Interviewer: A phenylalanine on a target loop sits amid several side chains of this nanobody. The target is an HTH domain-containing protein from Prevotellaceae: MSESELSERQLNIISMIKGNPFVTGKEMSVTMSVTQRTIERDLSVLQKAGIIRHEGRVNAGVWVILEQGNTNS

The starting nanobody is: EVQLVESGGGLVQPGGSLTLSCAASGFTSSIDAMAWYRQAPGKKRELVAGISSSGSTRYMDSVKGRFTISRDNAKNSVYLQMNSLRAEDTAVYYCAAFRYSGGLLGGAKIYWGQGTLVTVSS

Computed backbone of the complex, before any changes:
């Protein structure tokens, strides 16, 4: 998935992770004034697309932005 | 050449305190985030505490209130103050530094130290 295929909200999530890779979905939902479920859905899309990976436990993990999130095309 | 060098590990009794230090050298630009990880025998490496470039912190639940992460941006150093140590805190502790490449989708490069052993003996 290329940058141009992402929603503005998904791009903002990536930007927030770059500023604080320890950010939680709850913190993102507060910052962006959307539901936590909306953030969780976006995080799932980004993970399935290979753009981000979560390392560690749900409450004590880190988001890692992966090199070249869409490499098979 | 980028290097991360940990120090401050050792043997301590339960209830004791240790301060871990990590000095980063060879970075030509700012480090985006720094963290401490630990790995106990037979377990996966896990995040203990992290600190962003703006000073936002994150702790694993079992160390909240006992451990404090801090950083000194002028020295490219990160510290972990460990108080009220427990046997379960015994592990090799690793310093990590995060840098993102250019562009919004630029991936993280993670640099690791060699580790410092903390043993909490009952």
């Amino acid at each position: 998935m290329s940058e141009s295929e992402l929603s503005e909200r998904q791009l903002n999530i990536i930007s927030m992770i770059k500023g604080n890779p320890f950010v939680t979905g709850k913190e993102m939902s507060v910052t962006m004034s959307v539901t936590q479920r909306t953030i969780e859905r976006d995080l799932s899309v980004l993970q399935k697309a290979g753009i981000i990976r979560h390392e560690g436990r749900v409450n004590a993990g880190v988001w890692v932005i992966l090199e070249q999130g869409n490499t098979n095309s | 050449e980028v290097q991360l060098v940990e120090s401050g590990g050792g043997l301590v009794q339960p209830g004791g305190s240790l301060t871990l230090s990590c000095a980063a050298s060879g970075f030509t630009s700012s480090i985006d985030a720094m963290a401490w990880y630990r790995q106990a025998p037979g377990k996966k490496r896990e995040l203990v505490a992290g600190i962003s470039s703006s000073g936002s912190t994150r702790y694993m639940d079992s160390v909240k209130g006992r451990f404090t992460i801090s950083r000194d941006n002028a020295k490219n150093s990160v510290y972990l103050q460990m108080n009220s140590l427990r046997a379960e805190d015994t592990a090799v502790y690793y310093c990590a530094a995060f840098r993102y490449s250019g562009g919004l989708l630029g991936g993280a490069k993670i640099y690791w130290g060699q580790g410092t052993l903390v043993t909490v003996s009952s």

How do they meet?

Designer: That residue is target Phe22, surrounded by binder Ala33, Ala35, Leu47 and Arg58, while CDR3 reaches the target's Lys18 helix and Ile65 strand. Numbering runs sequentially along each chain, without an antibody scheme. Every structure and binding effect here is a computed prediction, not a measurement.

Interviewer: Call the best design so far the template. What do G107P and A108L do in CDR3?

Designer: They bring a large predicted gain, and this design becomes the template. Leu108 keeps alanine's backbone hydrogen bond with target Ile65 and adds nonpolar contact with Val64. Pro107 rests against target Glu67, which glycine only grazes, and binder Tyr100 gains a hydrogen bond to the target's Trp63 backbone. A stiffer loop and better coverage of the strand may both contribute.

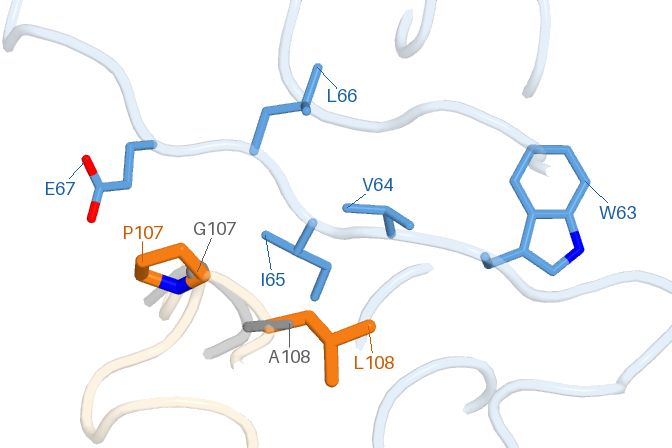
A108L and G107P beside target Trp63 to Glu67, with old side chains gray, new ones orange and target residues blue. Here and below, any dashes link polar atoms that lie close in one sampled model; the text follows the consensus of the predictions, so the two can differ.

Interviewer: What about G50A, G103A and G106L?

Designer: The design is predicted to bind far more weakly, with no reliable placement. In the template, Gly50 brushes target Phe22, Gly103 bonds through its backbone to target Lys18, and Gly106 lies near target Ile65. Added side chains may crowd the site or restrict the loops.

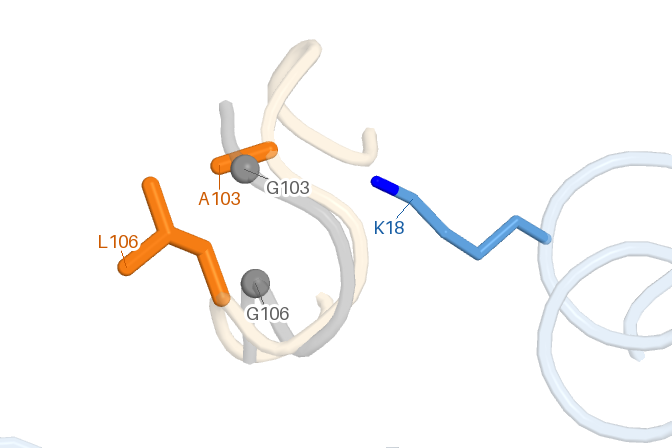
G103A and G106L near target Lys18.

Interviewer: And F98L with G102S?

Designer: The modelled interface improves, and both substitutions carry forward. Leu98 meets target Pro21, Phe22 and Val62 just as phenylalanine does, so this hydrophobic patch seems not to need a ring. Position 102 has no lasting contact either way. Binder Leu104 recovers a backbone hydrogen bond to target Lys18 seen at the start, though neither substitution can be singled out.

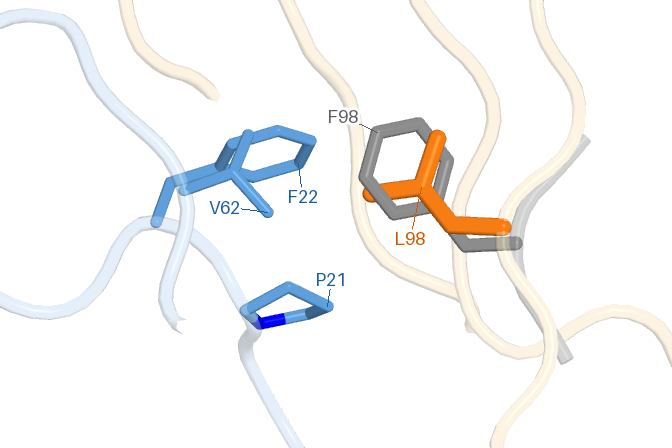
F98L with target Pro21, Phe22 and Val62.

Interviewer: How do G106S and L108R fare?

Designer: They are predicted to diminish binding sharply, and the complex becomes uncertain. Arginine puts a charge where leucine covers target Val64, while serine may restrict the loop near target Ile65. Either could be responsible.

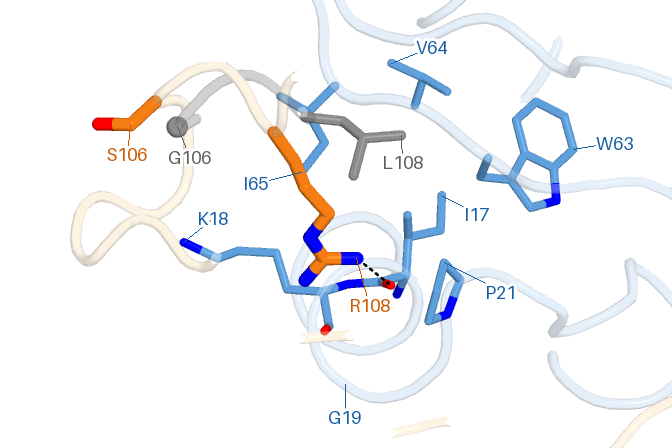
L108R and G106S with target Lys18, Val64 and Ile65.

Interviewer: What happens with D32N, I51Y and K109T?

Designer: This design is expected to be a stronger binder and becomes the template. In CDR1, Asp32 only skims target Lys18, whereas Asn32 hydrogen-bonds to its backbone, plausibly because an amide can donate to a carbonyl. Binder Ser52 and Ser54 also gain bonds to the target's Gly19 backbone, and Ser52 now meets Phe22. Binder position 51 still just brushes Phe22 and 109 has no steady contact, but indirect effects remain possible.

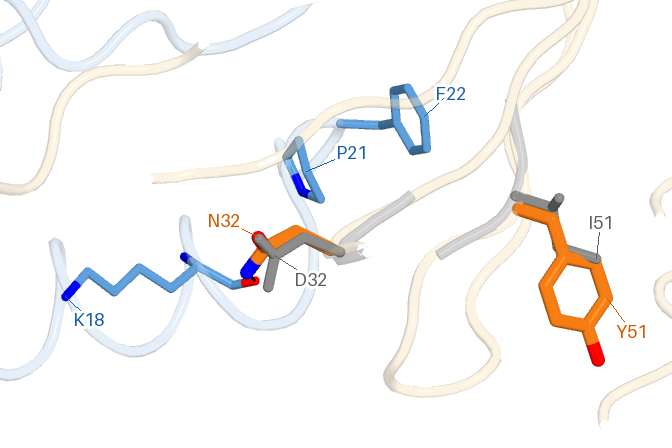
D32N and I51Y with target Lys18, Pro21 and Phe22.

Interviewer: And A33V with Y51W?

Designer: The predicted loss is large, leaving no dependable pose. Binder Ala33 sits directly against target Pro21 and Phe22, where a branched valine may not fit. Tryptophan, at a position with little target contact, could also disturb CDR2.

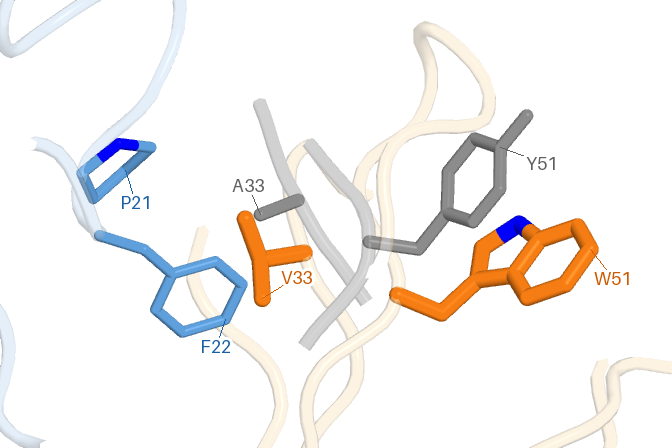
A33V and Y51W near target Pro21 and Phe22.

Interviewer: What do G103R and P107G do?

Designer: The modelled interface deteriorates. Arg103 keeps the backbone bond to target Lys18 and adds a salt bridge with Glu67. Gly107 also bonds to Glu67, but gives up proline's contact with target Leu66 and Glu67. The new polar contacts may not repay the loss of proline's fit and rigidity.

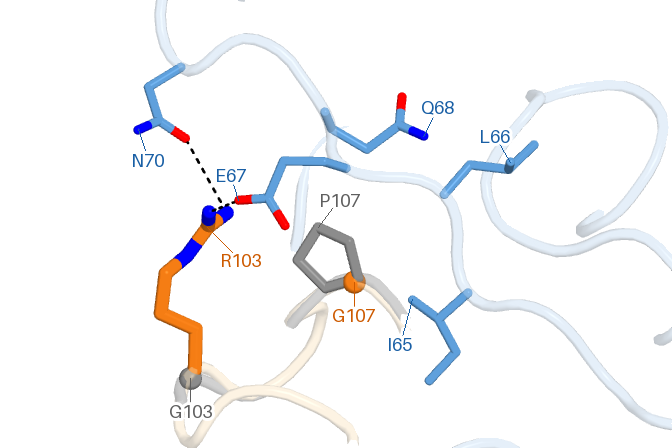
P107G and G103R with target Ile65 to Gln68.

Interviewer: How about S53Q, L98K and L104W?

Designer: Binding is predicted to be much weaker, and no trustworthy arrangement emerges. Lys98 would bring a charge to the target's Pro21, Phe22 and Val62 patch. Tryptophan may be too bulky where Leu104 meets target Glu3, Leu11 and Ile14. Binder Ser53 makes only glancing contact, so its part is unclear.

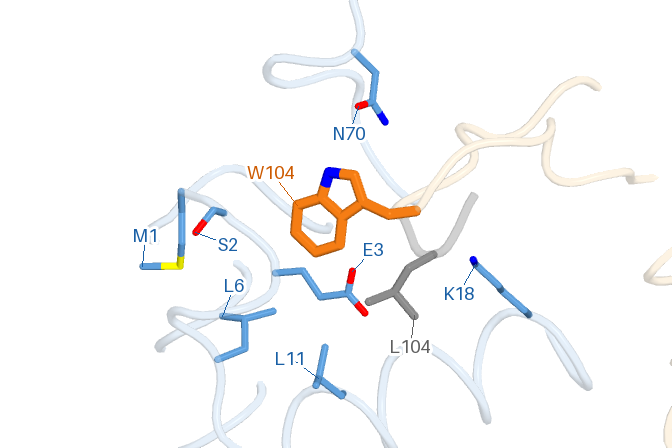
L104W among target Glu3, Leu6, Leu11 and Lys18.

Interviewer: And S53G with L108F?

Designer: That is a large predicted loss. Phe108 keeps leucine's contacts and also reaches target Val62, but binder Ser52 and Ser54 each lose a bond to target Gly19, and Leu98 leaves target Pro21. Glycine may loosen CDR2, or the ring may nudge the binder out of place.

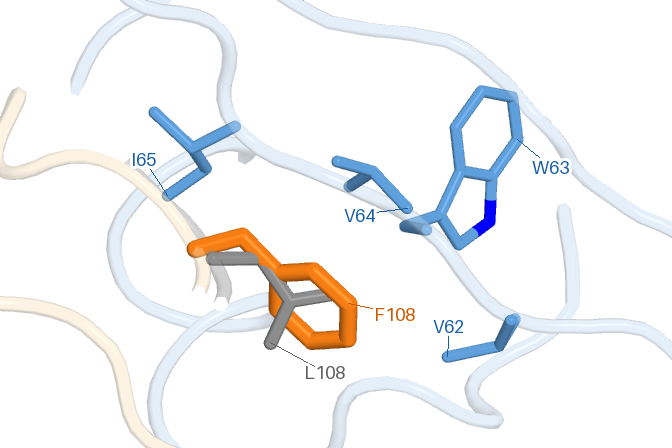
L108F beside target Val62 to Ile65.

Interviewer: What comes of S54G, G103S and L108R?

Designer: The design is expected to be a far weaker binder. Arg108 retains the strand contacts and pairs with target Glu55, but lies near the like charge of target Arg53. Ser103 keeps the bond to target Lys18. Gly54 scarcely reaches target Gly19, binder Ser52 loses its bond there, and Leu98 parts from target Phe22. Repulsion and a looser CDR2 are both plausible causes.

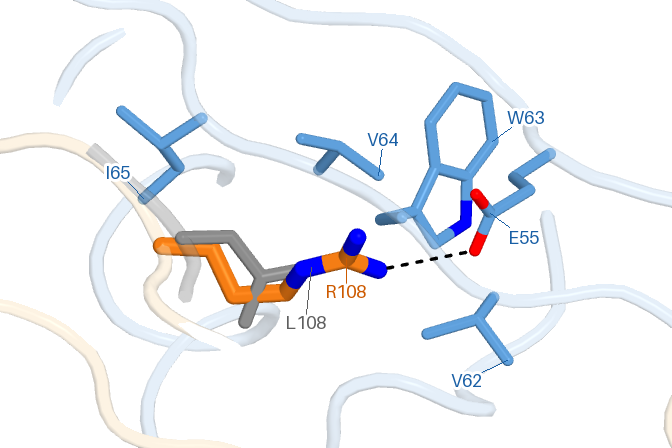
L108R with target Glu55 and Val62 to Ile65.

Interviewer: What about S52Y and G106I?

Designer: They are predicted to diminish binding greatly, with no credible docking. Little Ser52 fits against target Asn20 and Phe22 while bonding to Gly19, an arrangement tyrosine probably cannot copy. Ile106 may also strain CDR3.

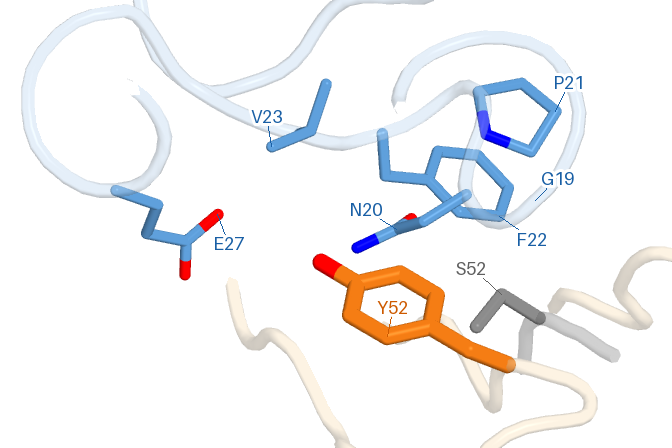
S52Y with target Gly19 to Val23 and Glu27.

Interviewer: And G103S with P107G?

Designer: This design is predicted to bind more weakly. Ser103 preserves the backbone bond to target Lys18, while Gly107 again trades proline's contact with target Leu66 and Glu67 for a hydrogen bond. That points toward proline mattering, although binder Gly103 is replaced both times too.

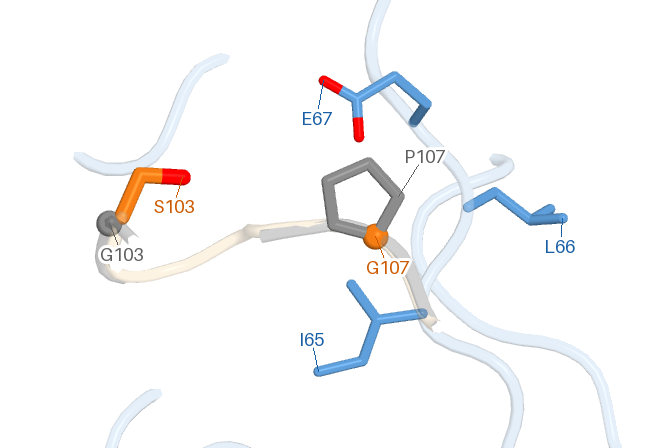
P107G and G103S near target Ile65, Leu66 and Glu67.

Interviewer: How do G50D, S54L and R58T fare in CDR2?

Designer: They give a predicted loss. Arg58 lies against target Phe22, bonds to its backbone and forms a salt bridge with Glu27; the shorter threonine does none of this. Leu54 touches target Gly19 without serine's hydrogen bonds. Asp50 now meets Phe22, but binder Ser52 loses that contact. The missing polar anchors probably matter most.

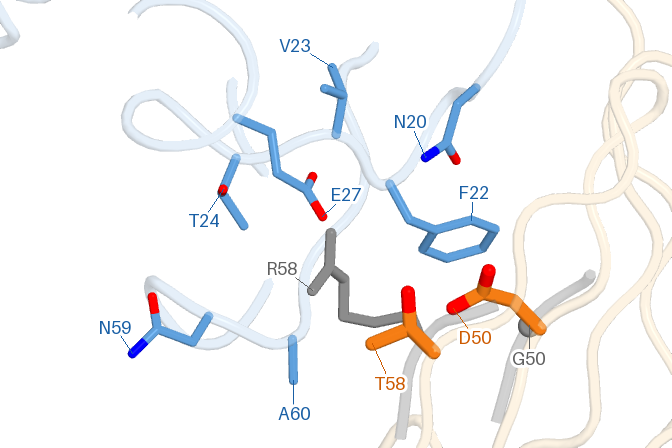
R58T and G50D with target Phe22, Glu27 and Ala60.

Interviewer: What follows from M34Y, S52Q and G106I?

Designer: The modelled interface deteriorates badly, and the binder shifts. Gln52 now bonds to target Ile65 instead of Gly19, Ile106 meets target Leu43 and Ile52, and Tyr34 grazes target Val64 instead of Phe22. Binder Ser54 loses its Gly19 bonds and Leu98 its Phe22 contact, suggesting that the larger residues do not suit the original pose.

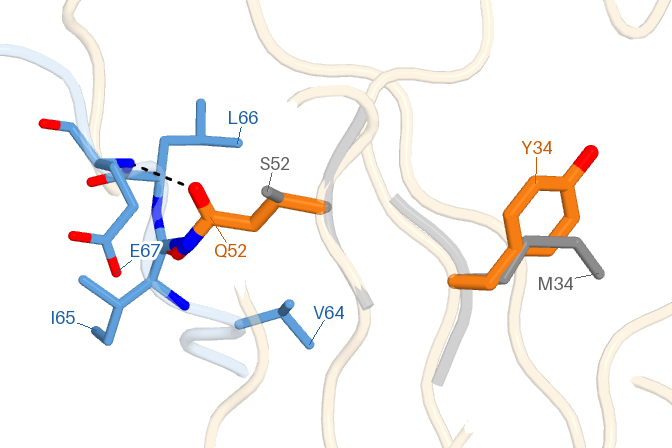
S52Q and M34Y near target Val64 to Glu67, with the old binder laid onto the new pose.

Interviewer: And N32E with P107G?

Designer: Expect a much weaker binder. Glu32 loses asparagine's bond to the target's Lys18 backbone, and binder Ser54 loses its backbone bond with target Gly19. Gly107 again bonds to target Glu67. The drop exceeds those of the earlier P107G designs, suggesting that a carboxylate suits position 32 poorly, as with the original aspartate.

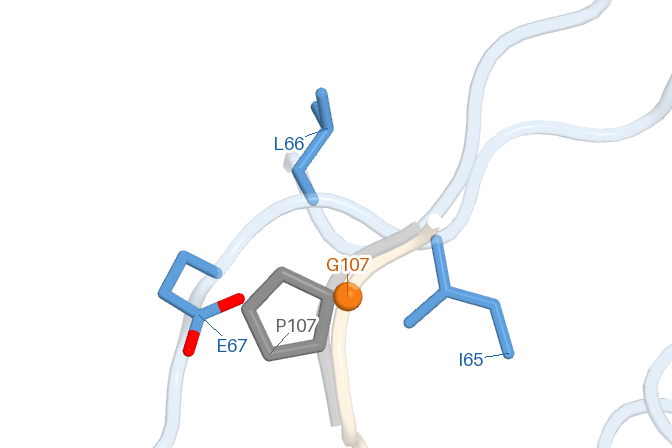
P107G beside target Ile65, Leu66 and Glu67.

Interviewer: What do R58I and L105Y do?

Designer: They are predicted to diminish binding. Ile58 contacts target Phe22 and Ala60 but lacks arginine's hydrogen bond and salt bridge. Tyr105 keeps target Ile14 and exchanges Glu3 for the target's Leu6, Ile51 and Gln68. Meanwhile binder Leu104 loses Glu3 and Pro107 loses Leu66, so the wider reach apparently fails to compensate.

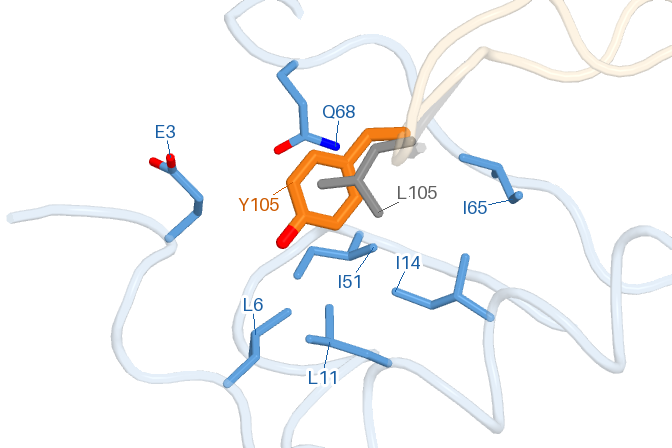
L105Y among target Glu3, Leu6, Ile14, Ile51 and Gln68.

Interviewer: How about S52T and G103P?

Designer: The predicted loss is severe, and the placement is unresolved. Threonine keeps a hydroxyl, but its methyl may crowd target Asn20 and Phe22. Proline may distort the backbone through which Gly103 bonds to target Lys18.

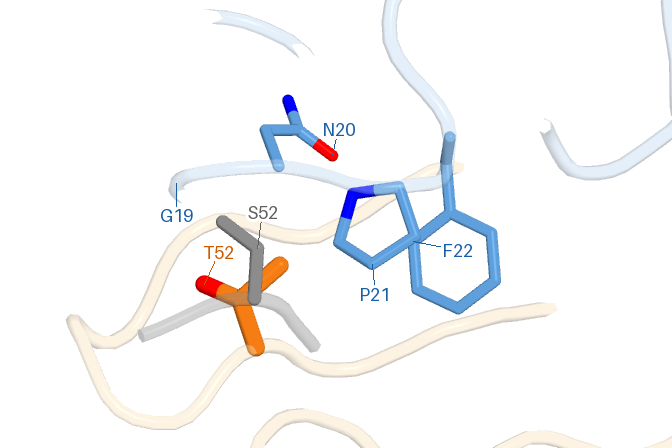
S52T beside target Gly19 to Phe22.

Interviewer: Which design comes out best overall?

Designer: The template carrying D32N, I51Y, F98L, G102S, G107P, A108L and K109T. It has a confidently modelled interface and is predicted to bind far more tightly than the start: EVQLVESGGGLVQPGGSLTLSCAASGFTSSINAMAWYRQAPGKKRELVAGYSSSGSTRYMDSVKGRFTISRDNAKNSVYLQMNSLRAEDTAVYYCAALRYSSGLLGPLTIYWGQGTLVTVSS

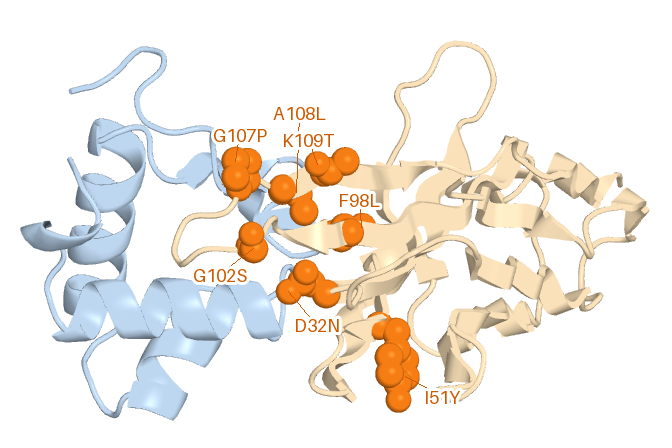
The whole final complex, with the target pale blue, the binder pale orange and side chains that differ from the start as orange spheres.

Interviewer: So what does this target want from a binder?

Designer: The predictions favor a close nonpolar fit around target Pro21 and Phe22, supplied by small Ala33 and Ala35 and by Leu47 and Leu98, with Arg58 reaching target Glu27. They favor compact hydrogen-bond donors, Asn32, Ser52 and Ser54, along the target's Lys18 and Gly19 backbone. In CDR3, Tyr100 bonds to target Trp63, Leu104 and Leu105 cover target Ile14, and Pro107 and Leu108 follow the target from Val64 to Glu67.

They disfavor designs that enlarge binder positions 33 or 52, put an acid at 32 or a positive charge at 98 or 108, or replace Arg58, Gly103, Gly106 or Pro107. Because the substitutions come in groups, each preference is an inference, but added contacts repeatedly bring no predicted gain when the existing anchors are lost.